Scientist: The target is a Stage 0 sporulation protein A homolog from Tindallia, possibly a single domain: MKILIVNDSRFETLVLETMLKELGLQTNSCDEYNAIEKARSEAPDLILVNLYMKEINGDVLIEKLKKVLPKGIYVLTSSNEKELRTKMKSKNVTTILKTPASKKDLKEMVKKVSTDYLSQ

The starting binder is an antibody Fv: VH: DVQLQESGPSLVKPSQTLSLTCSVTGDSETDPYWSWIRKFPGNRLEYMGFVIDVANTFYNPSLKSRISITRDTSKNQYYLDLNSVTTEDTATYYCANYFFIYWGQGTLVTVSA VL: DIVLTQSPATLSVTPGNSVSLSCRASQSVGRSLHWYQQKSHESPRLLIKYAFTRESGIPSRFSGSGSGTDFTLSINSVETEDFGMYFCQQNWDEALTFGGGTKLEIK

In silico complex, binder last:
């Protein structure tokens, strides 16, 4: 499973990337400016998108990314749990992940979306 | 809940190594990230660095030549070593989680001859 | 390193009045700006994360606003328990930094 992290925070990106790589997952990252280009060139299976970013919010970016990778798994992340639950009602968002996330939280999220992916 | 407690010497001589321990109790599965932060006299806070999980460390560049942060998962402890201290390293030292939601009580370390 | 400049350095207020504390970043940090309170002889406490999101258990009189380089922490109707130091902190960059702090004290 290939994962793309889209986050404008270099610190959060570093932490998430480190944990996902420790779980044995192929992981790359970019900011919101490069997300569509990276999605095309790398064809990730799962895209982790931060909700609040400097130039574009993650829910809007996911709408654009789905036009490029319609079969991708889209996970919206935020420290704002209330906003995440509101945005989860969108048909474009596969699931949500509250941050800060533990290594266990990431493992459970990947397992859940992988089970759903295989069942389709 | 996670609880953090710093321990170590309150007085260290210049040129020595400052060694502190952060002991973690409670649900450690919710936070694999442990950080060290210090507060100088005059209320200036400085982020020192952190360790992820077992051995992935990230240090403030201003300290990189002198700092080591390590973790012992069997004891639920992580450690700060700061080499070659001077009086300018006198501060209150805190351990904290990844997003600084949980903080230890802090321990004052004085560097003096 | 990204410098966070807090103003004023000291703010004297009578309980019941409202105040605003400023944090200015030397370059844009998006919304990756957080606010902490530290009372005397206590550890820092997270108040506001990501510019405007209150941490669980923080009273509604605390609110945050701003993005990019200019951020404000507002305290509506200051209570006696609110006196202490307030710090901003950014985690947009890998080199995390704190502001110099604002001391909120009784007038």
């Amino acid at each position: 499973m290939k994962i793309l992290i889209v986050n404008d925070s270099r610190f959060e990106t570093l932490v998430l990337e480190t944990m996902l790589k420790e779980l044995g997952l192929q992981t790359n990252s970019c900011d919101e400016y490069n997300a569509i280009e990276k999605a095309r060139s790398e064809a990730p299976d799962l895209i982790l998108v931060n909700l609040y970013m400097k130039e574009i919010n993650g829910d809007v970016l996911i709408e654009k990314l789905k036009k490029v990778l319609p079969k991708g798994i889209y996970v919206l992340t935020s420290s704002n749990e209330k906003e995440l639950r509101t945005k989860m009602k969108s048909k474009n968002v596969t699931t949500i992940l509250k941050t800060p996330a533990s290594k266990k939280d990431l493992k459970e999220m990947v397992k859940k979306v992988s089970t759903d992916y295989l069942s389709q | 809940d996670v609880q953090l407690q710093e321990s170590g010497p309150s007085l260290v001589k210049p040129s020595q190594t400052l060694s502190l321990t952060c002991s973690v109790t409670g649900d450690s599965e919710t936070d694999p990230y442990w950080s060290w932060i210090r507060k100088f006299p005059g209320n200036r806070l400085e982020y020192m660095g952190f360790v992820i999980d077992v051995a992935n460390t990230f240090y403030n560049p201003s300290l990189k030549s002198r700092i080591s942060i390590t973790r012992d998962t069997s004891k639920n402890q992580y450690y700060l070593d700061l080499n070659s201290v001077t009086t300018e390293d006198t501060a209150t030292y805190y351990c904290a989680n990844y997003f600084f939601i949980y903080w230890g009580q802090g321990t004052l370390v004085t560097v003096s001859a | 390193d990204i410098v966070l400049t807090q103003s004023p350095a000291t703010l004297s207020v009578t309980p019941g009045n409202s105040v605003s504390l400023s944090c200015r970043a030397s370059q844009s940090v998006g919304r990756s700006l957080h606010w902490y309170q530290q009372k005397s002889h206590e550890s820092p406490r997270l108040l506001i994360k990501y510019a405007f999101t209150r941490e669980s258990g923080i009273p509604s009189r605390f609110s945050g606003s701003g993005s990019g380089t200019d951020f404000t922490l507002s305290i509506n109707s200051v209570e006696t328990e609110d006196f202490g130091m307030y710090f901003c902190q950014q985690n947009w960059d890998e080199a995390l930094t704190f502001g110099g702090g604002t001391k909120l004290e009784i007038k």

Where does it sit?

Colleague: Mainly on a helix running through R10, F11, E12, L14, V15, T18, M19 and E22, and on loops carrying D8, S9, Y52, K54, S79, N80 and T99 to S102. H: and L: mark the binder's heavy and light chains, each numbered sequentially, and unprefixed residues are the target's. Every structure here, and every gain, loss or tie, is computed rather than measured.

Scientist: What does L:L96->M do in CDR-L3?

Colleague: The modelled interface is essentially unchanged. Methionine lies against F11 as leucine does, so either flexible hydrophobic chain seems adequate. The starting design remains the running best.

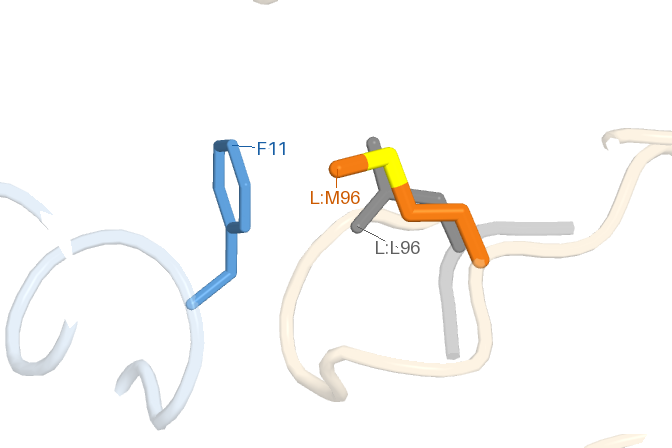
L:L96->M beside F11, with the old side chain gray, the new one orange and target residues blue. The close-ups each come from a single predicted structure, whose polar contacts are dashed; the text goes by what most predictions agree on, which may be fewer bonds.

Scientist: And H:N56->H in CDR-H2, with L:R31->I in CDR-L1?

Colleague: Predicted binding stays level, and neither is kept. Histidine takes over asparagine's contact with T18, and isoleucine takes over arginine's with Y52. That suggests the arginine's charge is not essential.

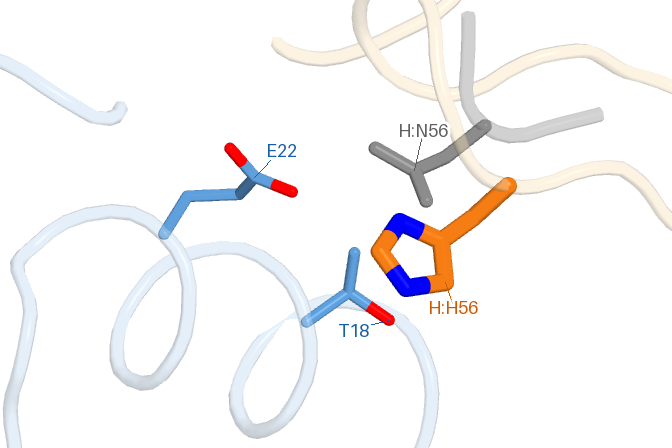
H:N56->H with T18 and E22.

Scientist: What about L:N91->S in CDR-L3?

Colleague: It is a comparable predicted binder, so asparagine stays. Both residues touch F11 and hydrogen-bond to S9 through their own backbone, a bond that needs no particular side chain.

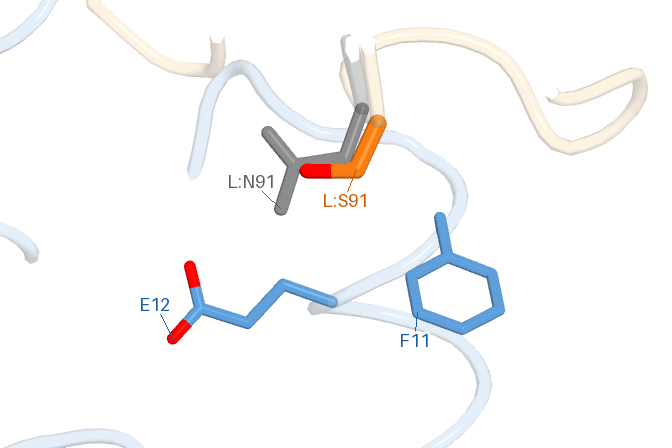
L:N91->S with F11 and E12.

Scientist: How does H:F50->N fare in CDR-H2?

Colleague: The modelled interface deteriorates, and the swap is dropped. Phenylalanine packs against F11, whereas the small, polar asparagine makes no lasting contact. H:Y98 also leaves F11, and H:Y33 trades M19 for it. Losing an aromatic partner probably unsettles the hydrophobic cluster around F11.

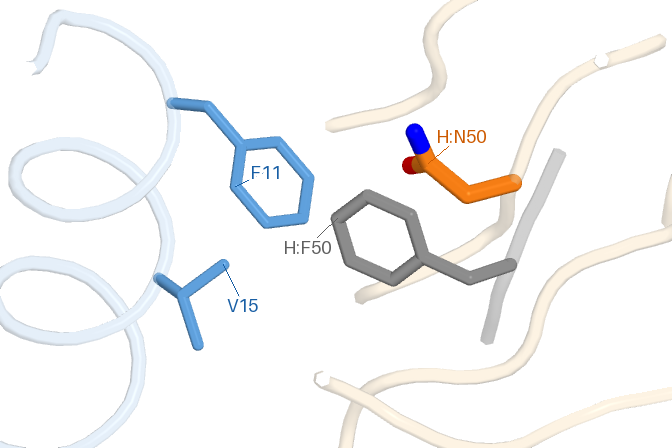
H:F50->N with F11 and V15.

Scientist: Next, H:F100->L in CDR-H3 together with L:E94->I in CDR-L3?

Colleague: This is a better predicted binder and becomes the running best. Neither residue at H:100 touches the target consistently. Isoleucine at L:94 rests against R10, as glutamate does, and in the new running best it also reaches L14. A hydrophobic group may suit arginine's aliphatic stem and the nearby leucine, but the two swaps come together, so neither can take the credit.

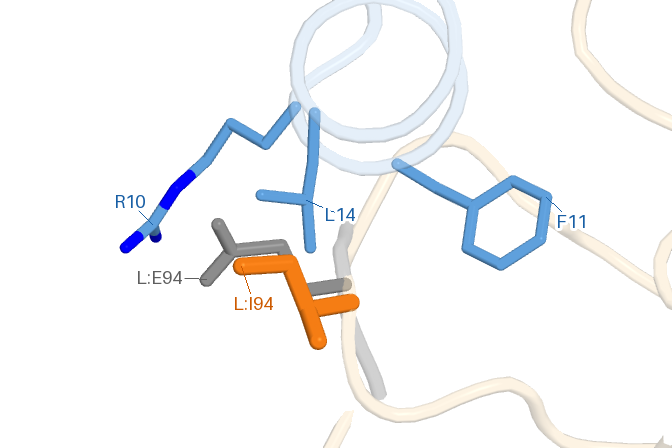
L:E94->I with R10, F11 and L14.

Scientist: On that background, what does L:W92->H do?

Colleague: The modelled interface improves, giving a new running best. Histidine keeps tryptophan's hydrogen bond to the D8 backbone and its main-chain bond with R10. It gives up packing on S9 and a main-chain bond with F11, but reaches K54. A less bulky, more polar ring may fit better between the charged D8 and K54.

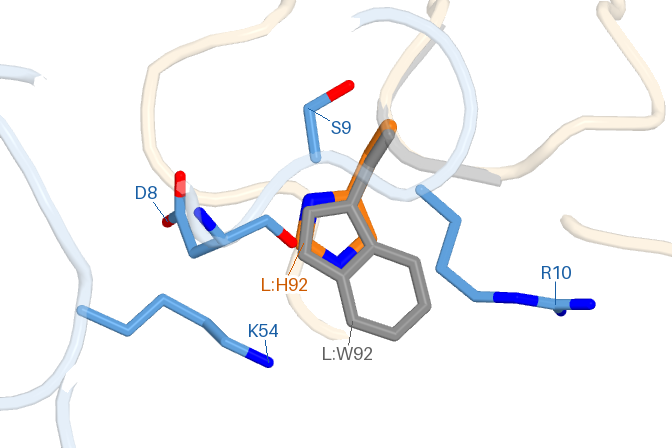
L:W92->H with D8, S9, R10 and K54.

Scientist: What about H:F50->Y with H:D53->K, both in CDR-H2?

Colleague: The pair makes a poorer predicted binder and is discarded. Lysine replaces an aspartate close to the like-charged E22 and packs against that residue, which sounds favorable, though no salt bridge appears. Tyrosine keeps F11 but loses phenylalanine's contact with L14. H:Y33 also loses M19 and its hydrogen bond to E22, while H:Y98 leaves F11. The added hydroxyl may disturb the hydrophobic cluster, but either swap could be responsible.

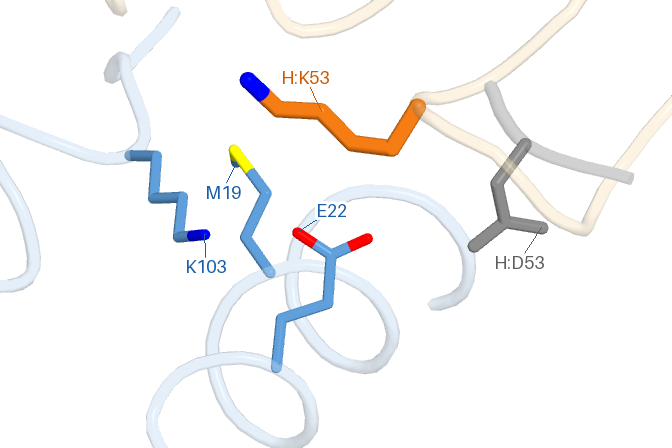
H:D53->K with M19, E22 and K103, the old binder laid onto the new pose.

Scientist: And H:Y33->I in CDR-H1, with L:I94->S?

Colleague: The modelled interface deteriorates sharply, so both are dropped. At H:33, tyrosine's packing on M19 and hydrogen bond to E22 give way to a contact with V15. At L:94, serine only grazes R10, F11 and L14, where isoleucine packs against R10 and L14. Both swaps shorten the binder's reach to the helix, and their effects cannot be separated here.

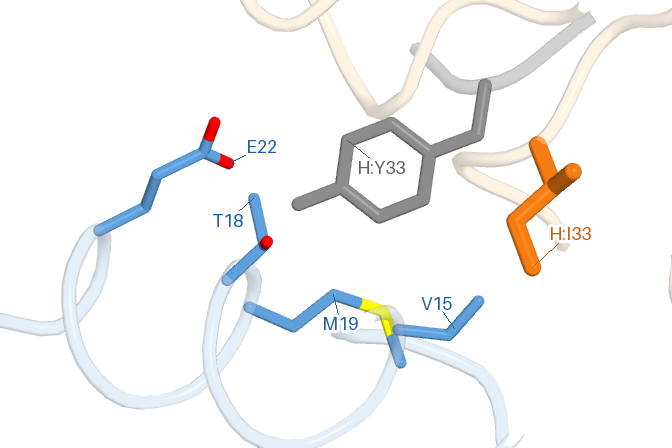
H:Y33->I with V15, T18, M19 and E22.

Scientist: What happens with L:G30->Y in CDR-L1?

Colleague: It is a much poorer predicted binder, and glycine stays. Glycine hardly meets D8 and K54, while tyrosine packs on both, and L:H92 loses its packing on D8. The ring may crowd its neighbor, or the loop may need glycine's backbone freedom. Extra contact need not mean a better fit.

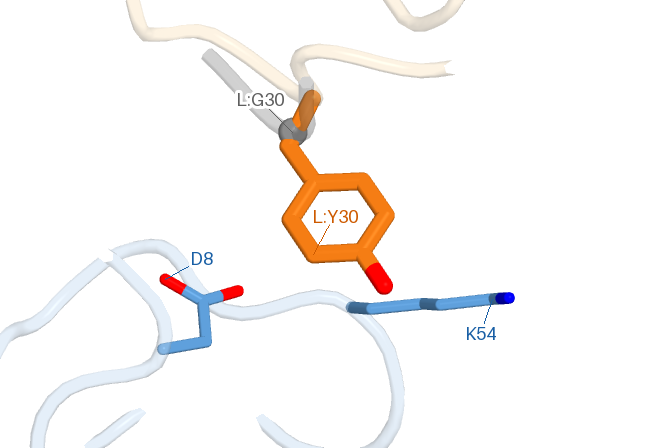
L:G30->Y with D8 and K54.

Scientist: How about L:H92->Y?

Colleague: The modelled interface holds steady, and histidine is retained. Tyrosine keeps the packing on D8 and the main-chain bond with R10, but loses the hydrogen bond to D8 and the K54 contact, which L:S28 picks up. So histidine's bond to D8 appears dispensable, and either single ring serves.

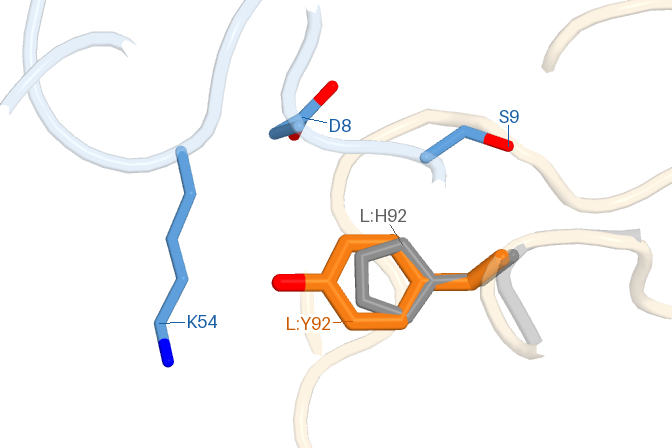
L:H92->Y with D8, S9 and K54.

Scientist: What does L:N91->F give?

Colleague: A better predicted binder, which becomes the running best. The backbone bond to S9 survives, and phenylalanine packs on S9 as well as F11. L:Y50 gains T99, although H:Y33 loses its bond to E22, H:Y98 leaves M19 and L:H92 stops packing on D8. A nonpolar ring plausibly fills the space beside F11 better than asparagine or serine.

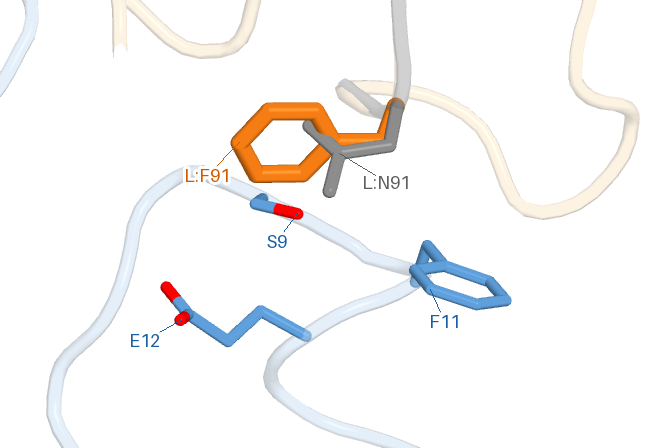
L:N91->F with S9, F11 and E12.

Scientist: And L:S28->F in CDR-L1, with L:I94->T?

Colleague: Predicted binding is about the same, and neither is carried forward. Phenylalanine packs on K54, which serine only brushes, while L:H92 loses that contact. Threonine, branched like isoleucine but smaller and more polar, keeps R10 and loses L14. The swaps may each be neutral, or they may cancel.

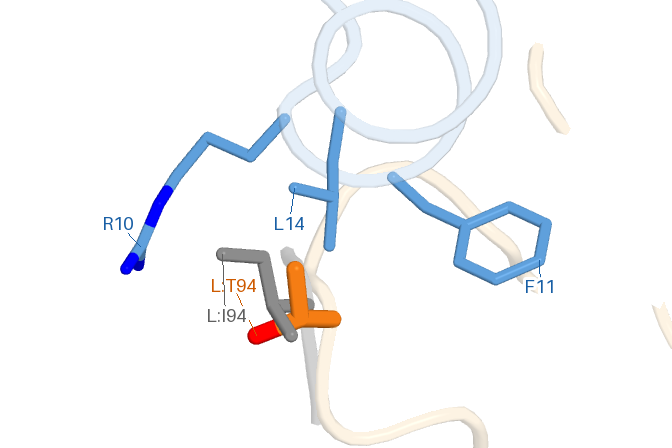
L:I94->T with R10, F11 and L14.

Scientist: What comes of L:F91->H?

Colleague: The modelled interface deteriorates greatly, so phenylalanine stays. Histidine keeps the backbone bond to S9 and the F11 contact, and even adds packing and a hydrogen bond with E12. But it stops packing on S9, while L:F52 loses Y52 and L:H92 loses K54. Burying a polar ring may cost more than the new bond repays, though the contacts do not fully explain so large a drop.

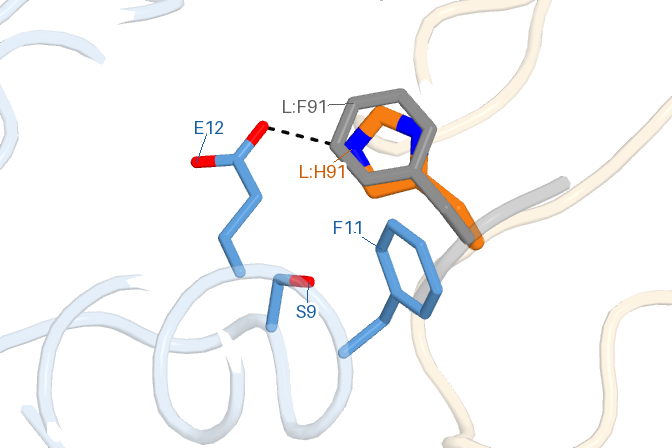
L:F91->H with S9, F11 and E12.

Scientist: What about L:D93->P in CDR-L3?

Colleague: That is a far poorer predicted binder, and it is set aside. Aspartate forms a salt bridge with R10, whereas proline only skims R10 and F11. Losing the charge pair is a likely cause, and proline may also strain a loop whose backbone bonds to the target.

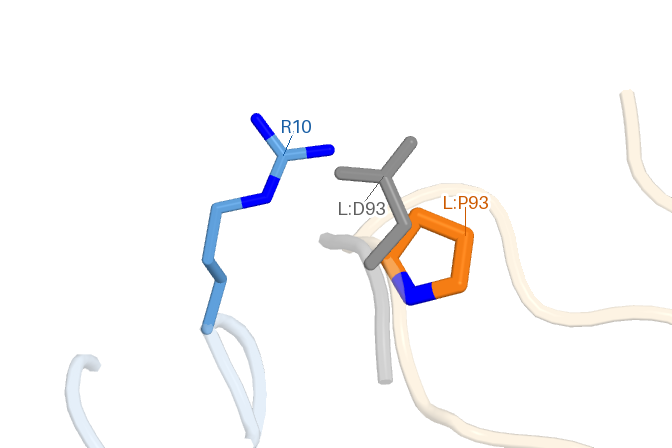
L:D93->P with R10.

Scientist: And L:D93->E?

Colleague: The modelled interface neither improves nor deteriorates, so aspartate remains. Glutamate preserves the salt bridge with R10, suggesting that the negative charge matters more than the side chain's length.

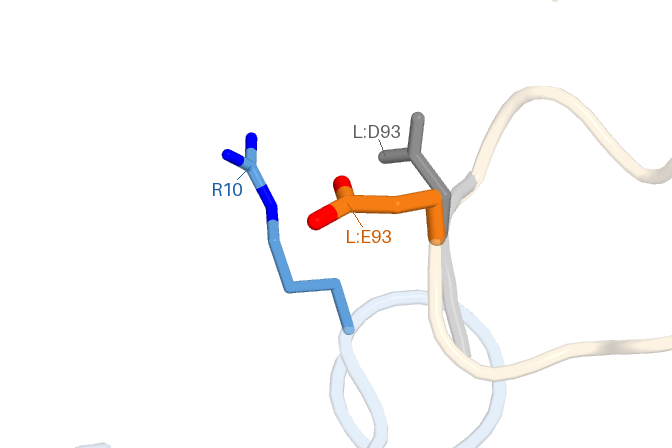
L:D93->E with R10.

Scientist: How does H:Y33->P turn out?

Colleague: It is an equivalent predicted binder and is not adopted. In the current running best, tyrosine packs only on V15, and proline does the same, so the aromatic ring seems unnecessary. That casts suspicion on L:I94->S in the earlier trial with H:Y33->I, although the background and the replacement both differ.

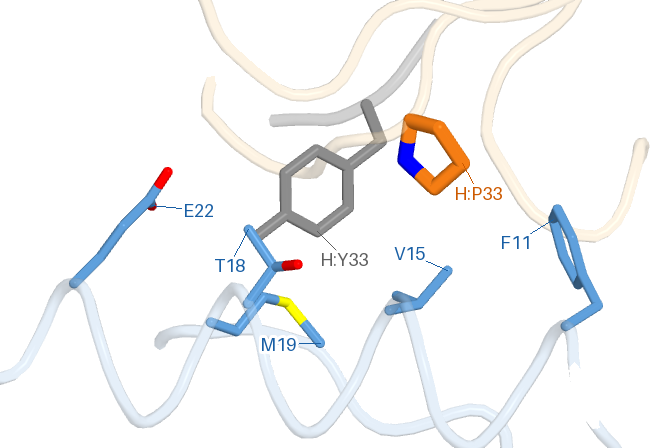
H:Y33->P with F11, V15, T18, M19 and E22.

Scientist: What about L:S32->Y in CDR-L1, with L:H92->Y?

Colleague: The modelled interface is about as good as before, and the running best stands. Serine at L:32 scarcely reaches S9, while tyrosine packs on D8 and S9 and hydrogen-bonds to N7, D8 and N50. Tyrosine at L:92 packs on D8 and K54 and keeps the main-chain bond with R10, but lacks histidine's bond to D8. The new polar contacts may only repay the cost of displacing water.

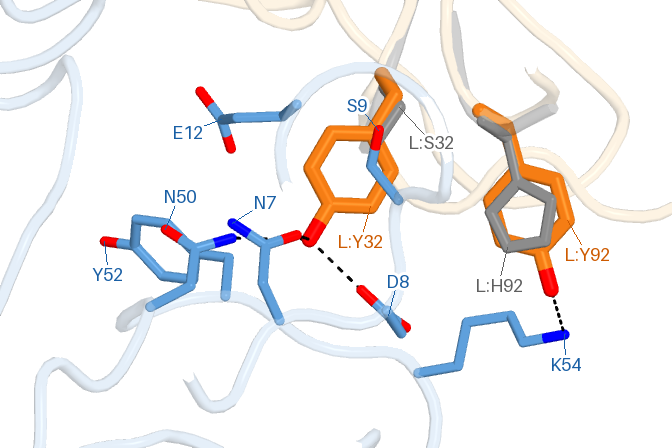
L:H92->Y and L:S32->Y with N7, D8, S9, E12, N50, Y52 and K54.

Scientist: Which design comes out best overall?

Colleague: The one carrying H:F100->L, L:N91->F, L:W92->H and L:E94->I. It is a far better predicted binder than the start, with a confidently modelled interface: VH: DVQLQESGPSLVKPSQTLSLTCSVTGDSETDPYWSWIRKFPGNRLEYMGFVIDVANTFYNPSLKSRISITRDTSKNQYYLDLNSVTTEDTATYYCANYFLIYWGQGTLVTVSA VL: DIVLTQSPATLSVTPGNSVSLSCRASQSVGRSLHWYQQKSHESPRLLIKYAFTRESGIPSRFSGSGSGTDFTLSINSVETEDFGMYFCQQFHDIALTFGGGTKLEIK

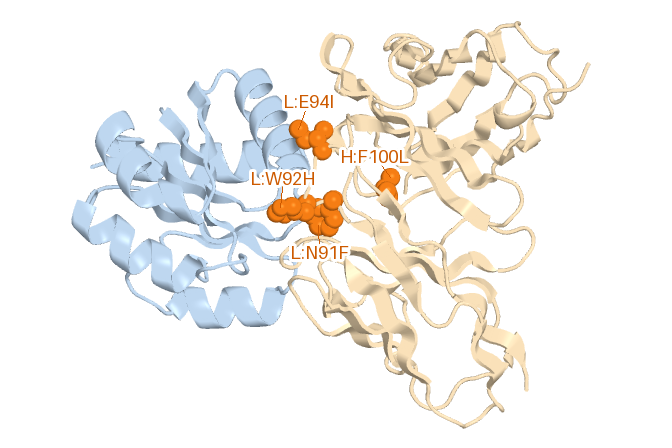
The whole final complex, with the target pale blue, the binder pale orange and side chains that differ from the start as orange spheres.

Scientist: So what does this target want from a binder?

Colleague: The predictions favor nonpolar packing around F11 and L14, with phenylalanine at H:50 and L:91 and leucine or methionine at L:96. Isoleucine at L:94 fits against R10 and L14, though its benefit is never isolated and threonine is tolerated in a paired swap. They also favor aspartate or glutamate at L:93 to pair with R10, histidine or tyrosine at L:92, and a CDR-L3 backbone placed to bond with S9 and R10.

Around that core, L:Y50 and L:T53 hydrogen-bond to E12 and S79, H:Y98 bonds to the A101 backbone and H:F99 packs on P100, though no trial changes those positions. L:31, H:33 and H:56 appear more permissive.

The predictions disfavor asparagine at H:50, histidine at L:91, proline at L:93 and tyrosine in place of L:G30. Adding hydrogen bonds or contacts does not reliably help, so they favor keeping the hydrophobic cluster at F11 and the salt bridge to R10 intact.